Researcher: The target is the tail terminator from Bantamvirus.

Target sequence: MSETTRARSDRRLEFLSSLLVTGVAAANYWAVDIDEVTVDHGEHGIVYLSVTLGPLEPCDFEPKAITLGDIEGALNLVKLGEIEFFNPGYRREPTAARMKLLDETDGWDSDYDAWDADCILQIAMFGEIAYG

Starting binder sequence: MKYKEKMKFKNYKEFLLTVLLMALEKLFSILATNDDDDDDDKKLRFLLYEIRQIIRALYNVIRREQR

The predicted pose of the binder on its target:
């Protein structure tokens, strides 16, 4: 865990860590290859700093370490309107407003779901929503 | 007493079980603390949501393997 003055609070770290692992849990239809996971052990429990995630279908994509910074970057892209959502018939679309609220409250407004986490993870991984 | 660790898992299910166990440990730690922190209810709700999602993922994986 970083101790810089611009580092994340414990609450922020817990939120980002939870969003990461919730996304990995929701992603079992496109990504199940778990390699190295980096964690911080601290006074308030474990924080998942990165997960190296690979495809369900062999060779669909190159395995990649997804960090908490990548999760923050994905949230920012959604908030800025940089992400195109194209299949609303079977999936609730995250909206910029909902993601802004989620990001600003560190997830303590519990109005997000596993589909939101899945989308954020895909954006962190690919810069776009590629599955589902 | 903070430290980093690199962990390896045999498979996806082992990873999910580990995350579940760590979330449960954190949950019980919060419940065992005699702390008047106003945010405890929100911490519990957030953590219970995470646990539910991990359990749902485990269920899906196990069911898929039994087919």
């Amino acid at each position: 865990m970083s101790e810089t003055t611009r580092a994340r609070s414990d609450r922020r770290l817990e939120f980002l860590s939870s969003l990461l692992v919730t996304g990995v849990a929701a992603a079992n239809y496109w990504a199940v290859d778990i390699d190295e996971v980096t964690v911080d052990h601290g006074e308030h429990g474990i924080v998942y700093l990165s997960v190296t995630l690979g495809p369900l279908e062999p060779c669909d994509f190159e395995p990649k370490a997804i960090t908490l910074g990548d999760i923050e970057g994905a949230l920012n892209l959604v908030k800025l309107g940089e992400i195109e959502f194209f299949n609303p018939g079977y999936r609730r679309e995250p909206t910029a407003a909902r993601m802004k609220l989620l990001d600003e409250t560190d997830g303590w407004d519990s109005d997000y779901d596993a589909w939101d986490a899945d989308c954020i993870l895909q954006i962190a991984m690919f810069g776009e929503i590629a599955y589902g | 007493m903070k430290y980093k660790e690199k962990m390896k898992f045999k498979n996806y299910k082992e990873f999910l079980l580990t995350v579940l166990l760590m979330a449960l440990e954190k949950l019980f730690s919060i419940l065992a603390t005699n702390d008047d922190d106003d945010d405890d209810d929100k911490k519990l709700r957030f953590l219970l949501y995470e646990i539910r999602q991990i359990i749902r993922a485990l269920y899906n994986v196990i069911r898929r393997e039994q087919r």

Modeller: All the structures and binding effects we discuss are computed, not measured.

Researcher: The first design puts tyrosine in place of the binder's Phe9, a loop residue resting against target Val37. What is the predicted consequence for target engagement?

Modeller: Probably much weaker engagement, so Phe9 stays. Tyrosine still touches Val37, and the contacts don't explain the drop. Its added hydroxyl may be poorly accommodated there.

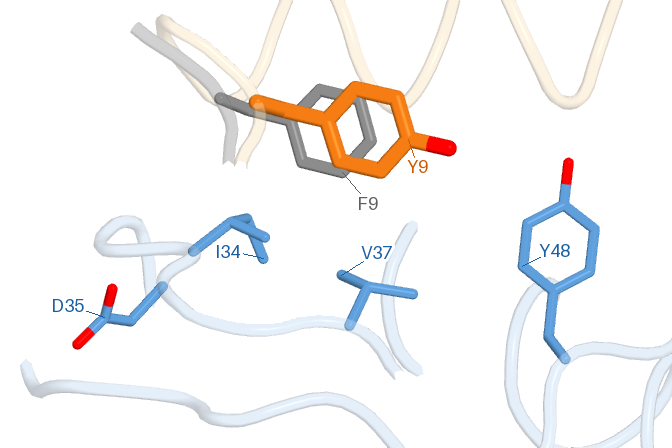
Tyrosine (orange) in place of binder Phe9 (gray), with target Ile34, Asp35, Val37 and Tyr48 in blue. The close-ups each come from a single predicted structure, whose polar contacts are dashed; the description keeps to bonds found in a majority of the models.

Researcher: Met7, on the binder's strand, pairs its backbone with target Val37 and lies against Val39. Does arginine in its place raise predicted binding?

Modeller: It doesn't; it lowers it sharply. The backbone pairing survives, but the Val39 contact goes, as does the salt bridge from binder Lys8 to target Asp35. A charged side chain probably covers that valine poorly.

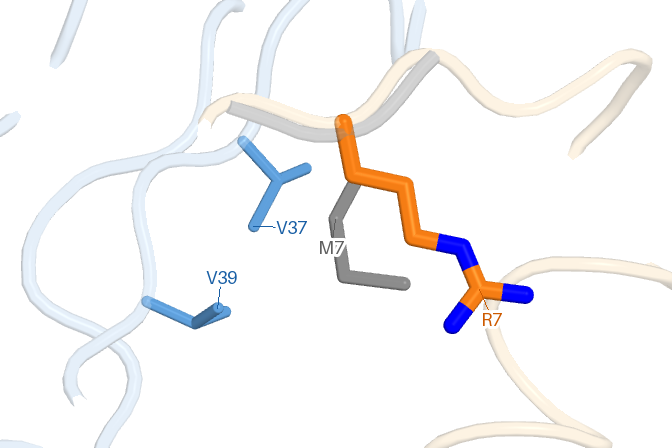
Arginine in place of binder Met7, with target Val37 and Val39.

Researcher: Glu50, in the binder's second helix, hydrogen-bonds to target Ser18. Up, down or flat: where does modelled binding go with serine in its place?

Modeller: Down. Serine also bonds to Ser18, so that bond alone doesn't account for the preference. Glutamate's reach or charge may matter.

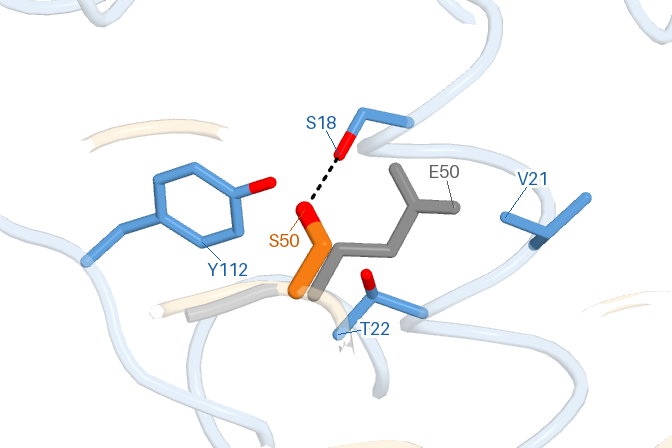
Serine in place of binder Glu50, with target Ser18, Val21, Thr22 and Tyr112.

Researcher: Tyr12, in the binder's first helix, hydrogen-bonds to the target backbone at Val24 and Ala25 and nestles among Val24, Asn28, Val32 and Ile34. What do you predict for methionine in its place?

Modeller: Probably no change in engagement, and the parent sequence keeps tyrosine. Methionine gives up those bonds and the Asn28 contact but still meets Val24, Val32 and Ile34. Filling this hydrophobic patch seems to matter more than supplying a hydroxyl.

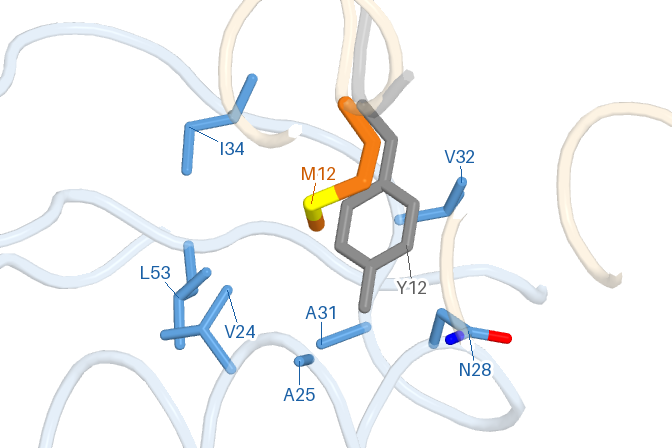
Methionine in place of binder Tyr12, with target Val24, Ala25, Asn28, Val32 and Ile34.

Researcher: On the binder's strand, Glu5 pairs with the backbone of target Val39 and hydrogen-bonds to His41. Does phenylalanine in its place raise binding?

Modeller: It doesn't; predicted binding falls steeply. The backbone pairing holds and the ring lies against Val39 and His41, but the hydrogen bond to the histidine is gone. Added nonpolar contact apparently cannot replace a polar partner here.

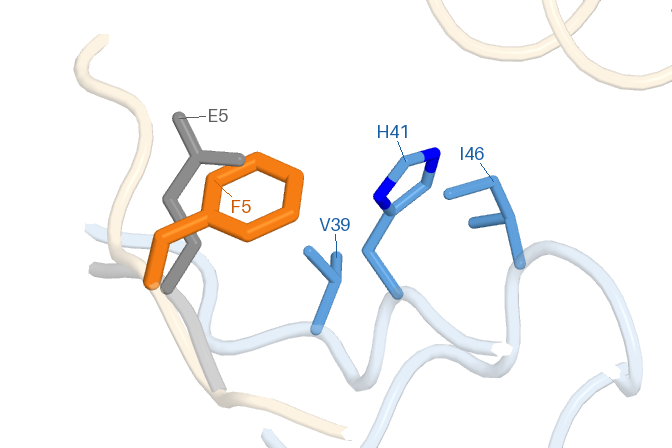
Phenylalanine in place of binder Glu5, with target Val39, His41 and Ile46.

Researcher: Next come glycine in place of binder Lys2, which grazes target Asp40, His41 and Gly42, and proline in place of binder Lys6, which touches target Glu36. What is the expected effect?

Modeller: Probably far weaker engagement. No reliable bound arrangement emerges, so there are no new contacts to interpret. Proline could distort the strand and glycine could loosen the chain's end, but their effects can't be separated.

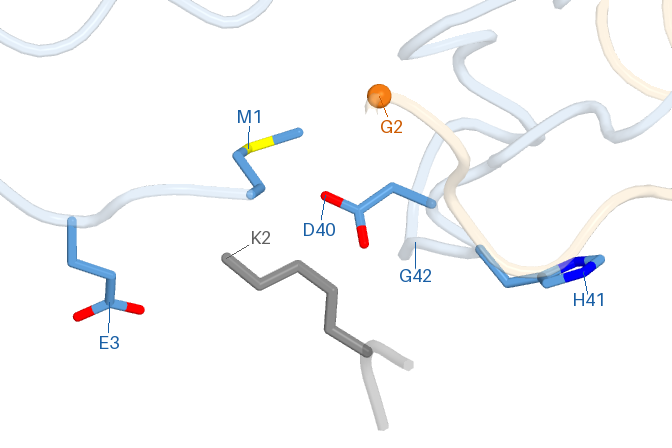
Glycine in place of binder Lys2, overlaid on the parent's pose, with target Asp40, His41 and Gly42.

Researcher: Lys43, in the binder's second helix, leans on target Trp108. Up, down or flat with arginine in its place?

Modeller: Up, by prediction, and this design becomes the parent sequence. Arg43 trades the tryptophan contact for a salt bridge with target Glu14. The charge is unchanged, so arginine's longer reach and broad guanidinium group probably suit that carboxylate better.

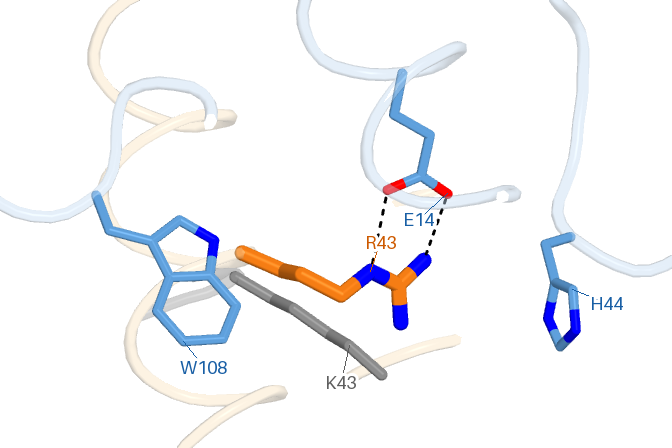
Arginine in place of binder Lys43, with target Glu14, His44 and Trp108.

Researcher: In the binder's first helix, Phe15 sits against target Val24, Ile34 and Val37, and Leu16 against target Ala25. Does methionine in place of Phe15, with phenylalanine in place of Leu16, raise binding?

Modeller: It doesn't; computed binding is much lower, and the binder can't be placed with confidence. Removing one ring and adding another next door may spoil the fit, though either mutation could be responsible.

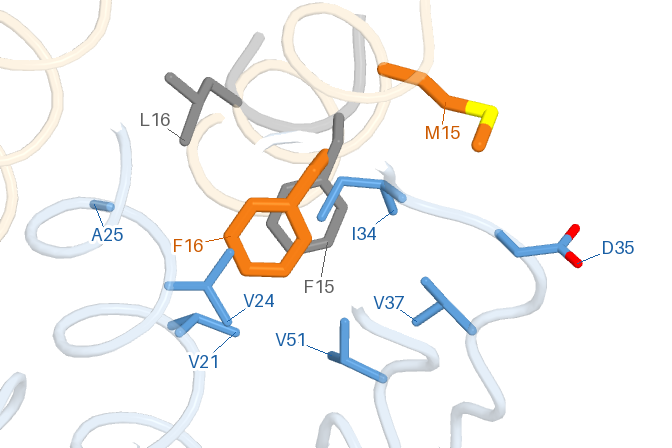
Methionine and phenylalanine in place of binder Phe15 and Leu16, overlaid on the parent's pose, with target Val24, Ala25, Ile34 and Val37.

Researcher: Binder Lys42 touches target Trp108 and forms a salt bridge with Asp109, while binder Arg43 pairs with target Glu14. Up, down or flat for leucine in place of Lys42 and lysine in place of Arg43?

Modeller: Down, in the model. Leucine contacts target Arg11 and Trp108, lysine only brushes Glu14 and His44, and both salt bridges disappear. Undoing the earlier arginine gain probably contributes; leucine's own effect is unclear.

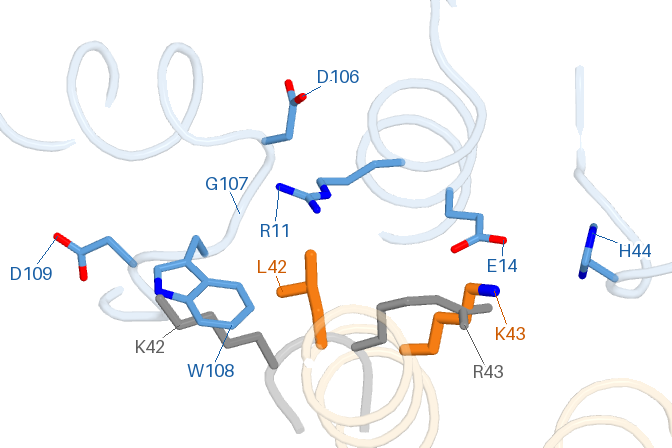
Leucine and lysine in place of binder Lys42 and Arg43, with target Arg11, Glu14, Trp108 and Asp109.

Researcher: Met22, in the binder's first helix, rests on target Ile46. Predict the consequence of leucine in its place.

Modeller: Probably weaker engagement. Leucine still reaches Ile46, but contacts elsewhere are lost, including binder Phe15 with target Val51. The branched side chain may seat the helix differently from flexible methionine.

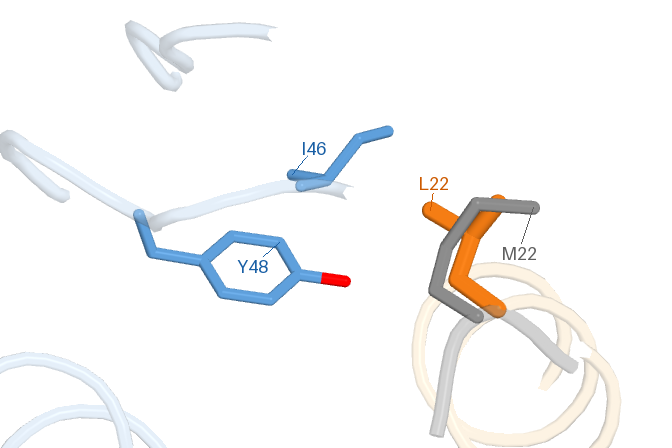
Leucine in place of binder Met22, with target Ile46 and Tyr48.

Researcher: Binder Tyr12 fills the patch around target Val24 and Ile34, and binder Glu50 now touches target Val21 as well as bonding to Ser18. Does asparagine in place of Tyr12, with threonine in place of Glu50, raise binding?

Modeller: It doesn't; the predicted loss is large. Asparagine bonds to the target backbone at Ala31 and Asp33 and touches Val32, but leaves Val24 and Ile34. Threonine bonds to target Ser18 and Thr22. The new hydrogen bonds probably can't repay the lost hydrophobic contact, though neither mutation is isolated.

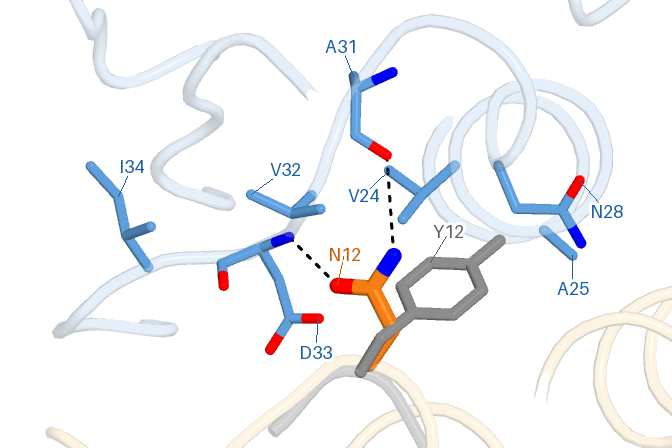
Asparagine in place of binder Tyr12, with target Val24, Ala31, Val32, Asp33 and Ile34.

Researcher: In the binder's second helix, Phe46 contacts the target's Phe15, Ser18, Gly107 and Tyr112, while binder Asn60 has no steady target partner. Up, down or flat for arginine in place of Phe46 and glutamine in place of Asn60?

Modeller: Predicted binding goes up, and both mutations join the parent sequence. Arg46 still lies against the target's Phe15, Ser18 and Tyr112 and adds a hydrogen bond to the Asp106 backbone. Gln60, longer than asparagine, bonds to target Asn28. Adding polar bonds while keeping most local packing may explain the gain, but the credit belongs to the pair.

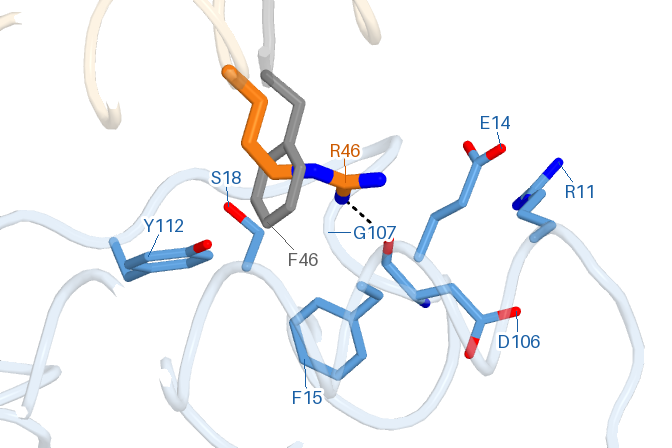
Arginine in place of binder Phe46, with target Phe15, Ser18, Asp106 and Tyr112.

Researcher: Binder Lys42 now rests on target Trp108 and hydrogen-bonds to its backbone. What do you predict for histidine in its place?

Modeller: Probably weaker engagement. Histidine keeps touching Trp108, but its hydrogen bond goes to the backbone of target Gly107. Being shorter and mostly neutral, it may suit this acidic loop less well.

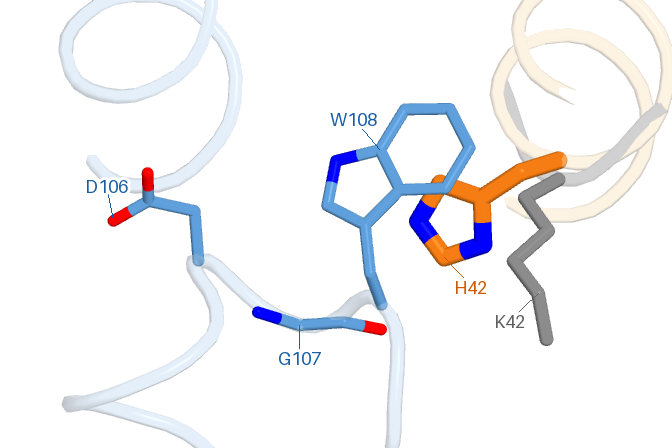
Histidine in place of binder Lys42, with target Asp106, Gly107 and Trp108.

Researcher: Take histidine in place of Lys42 again, together with serine in place of binder Val19, which touches target Tyr48. Does that raise binding over the parent sequence?

Modeller: It doesn't; modelled binding is flat, and neither mutation is kept. Ser19 hydrogen-bonds to Tyr48, while His42 lies against target Gly107 and Trp108. Since histidine alone is unfavorable, serine seems to compensate, perhaps through that new bond.

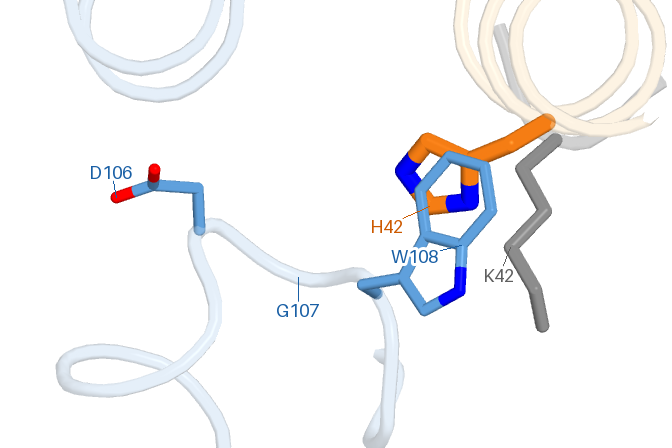
Histidine in place of binder Lys42 in the paired design, with target Asp106, Gly107 and Trp108.

Researcher: Binder Phe9 touches target Val37, and binder Asp39 touches target Trp108. Up, down or flat for valine in place of Phe9 and glutamate in place of Asp39?

Modeller: Far down, as computed. Val9 contacts target Ile34, Asp35 and Val37, and Glu39 still meets Trp108, so these contacts offer little explanation. The earlier tyrosine result hints that position 9 needs phenylalanine's particular shape, but Glu39 may contribute too.

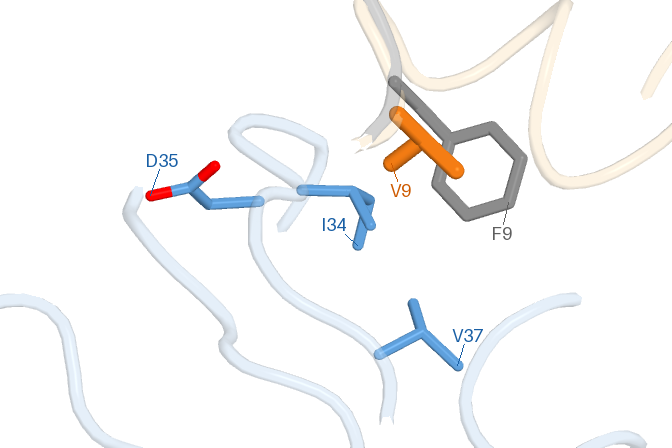
Valine in place of binder Phe9, with target Ile34, Asp35 and Val37.

Researcher: Binder Glu5 bonds to target His41 and the Val39 backbone, and binder Phe15 sits on target Val24, Ile34 and Val37. Predict the consequence of arginine in place of Glu5 and tyrosine in place of Phe15.

Modeller: Probably weaker engagement. Arg5 keeps the backbone pairing but loses the His41 bond, as phenylalanine does there. Tyr15 keeps the same nonpolar neighbors while bringing a hydroxyl among them. Either change could carry the cost.

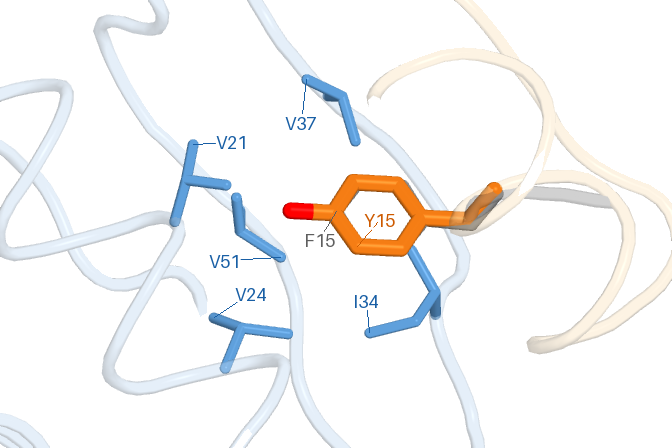
Tyrosine in place of binder Phe15, with target Val24, Ile34 and Val37.

Researcher: Tyr49, in the binder's second helix, touches target Thr22, Asp113 and Ala114 and hydrogen-bonds to the Ala114 backbone. Does phenylalanine in its place raise binding?

Modeller: It doesn't; predicted binding is about the same, so tyrosine stays. Phenylalanine lies against target Thr22, Tyr112 and Asp113 without that bond, suggesting the hydroxyl is dispensable.

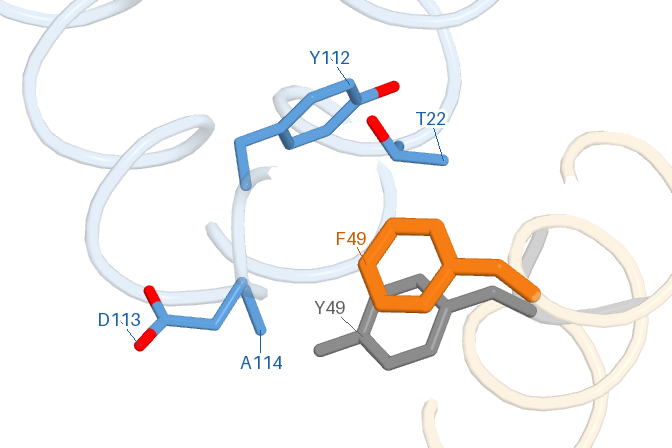
Phenylalanine in place of binder Tyr49, with target Thr22, Tyr112, Asp113 and Ala114.

Researcher: Which design comes out best overall?

Modeller: The one with arginine in place of both Lys43 and Phe46, and glutamine in place of Asn60. It is predicted to bind far better than the start, with a confidently modelled interface.

Its sequence: MKYKEKMKFKNYKEFLLTVLLMALEKLFSILATNDDDDDDDKRLRRLLYEIRQIIRALYQVIRREQR

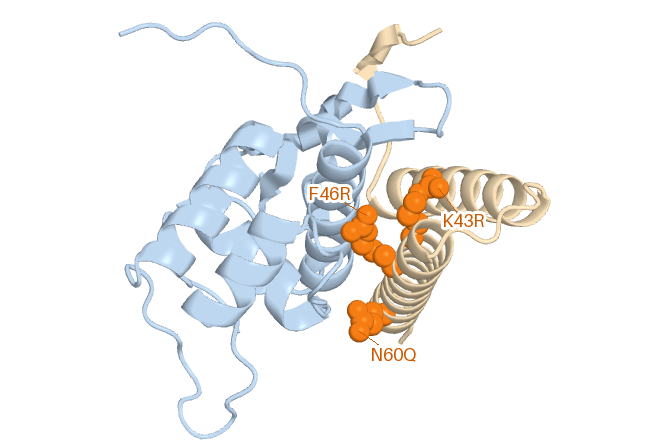
The whole final complex, with the target pale blue, the binder pale orange and the mutated side chains Arg43, Arg46 and Gln60 as orange spheres.

Researcher: What does this target want from a binder?

Modeller: The predictions favor a binder strand whose residues 3, 5 and 7 pair with the backbone of target His41, Val39 and Val37, with glutamate at 5 and methionine at 7. Beside it, they favor hydrophobic cover for target Val24, Ile34 and Val37: phenylalanine at binder positions 9 and 15, and tyrosine or methionine at 12. Binder Met22 suits target Ile46.

Along the binder's second helix, they favor long polar side chains: Lys42 at target Trp108, Arg43 at target Glu14, Glu50 at target Ser18 and, as a pair, Arg46 and Gln60 at target Asp106 and Asn28. Either tyrosine or phenylalanine serves at binder position 49.

They disfavor tyrosine at 9, arginine at 7, phenylalanine at 5, leucine at 22, serine at 50 and histidine alone at 42. Less certainly, since these mutations come paired with others, they argue against proline in the strand, a small polar residue at 12 and replacing the binder's Phe15.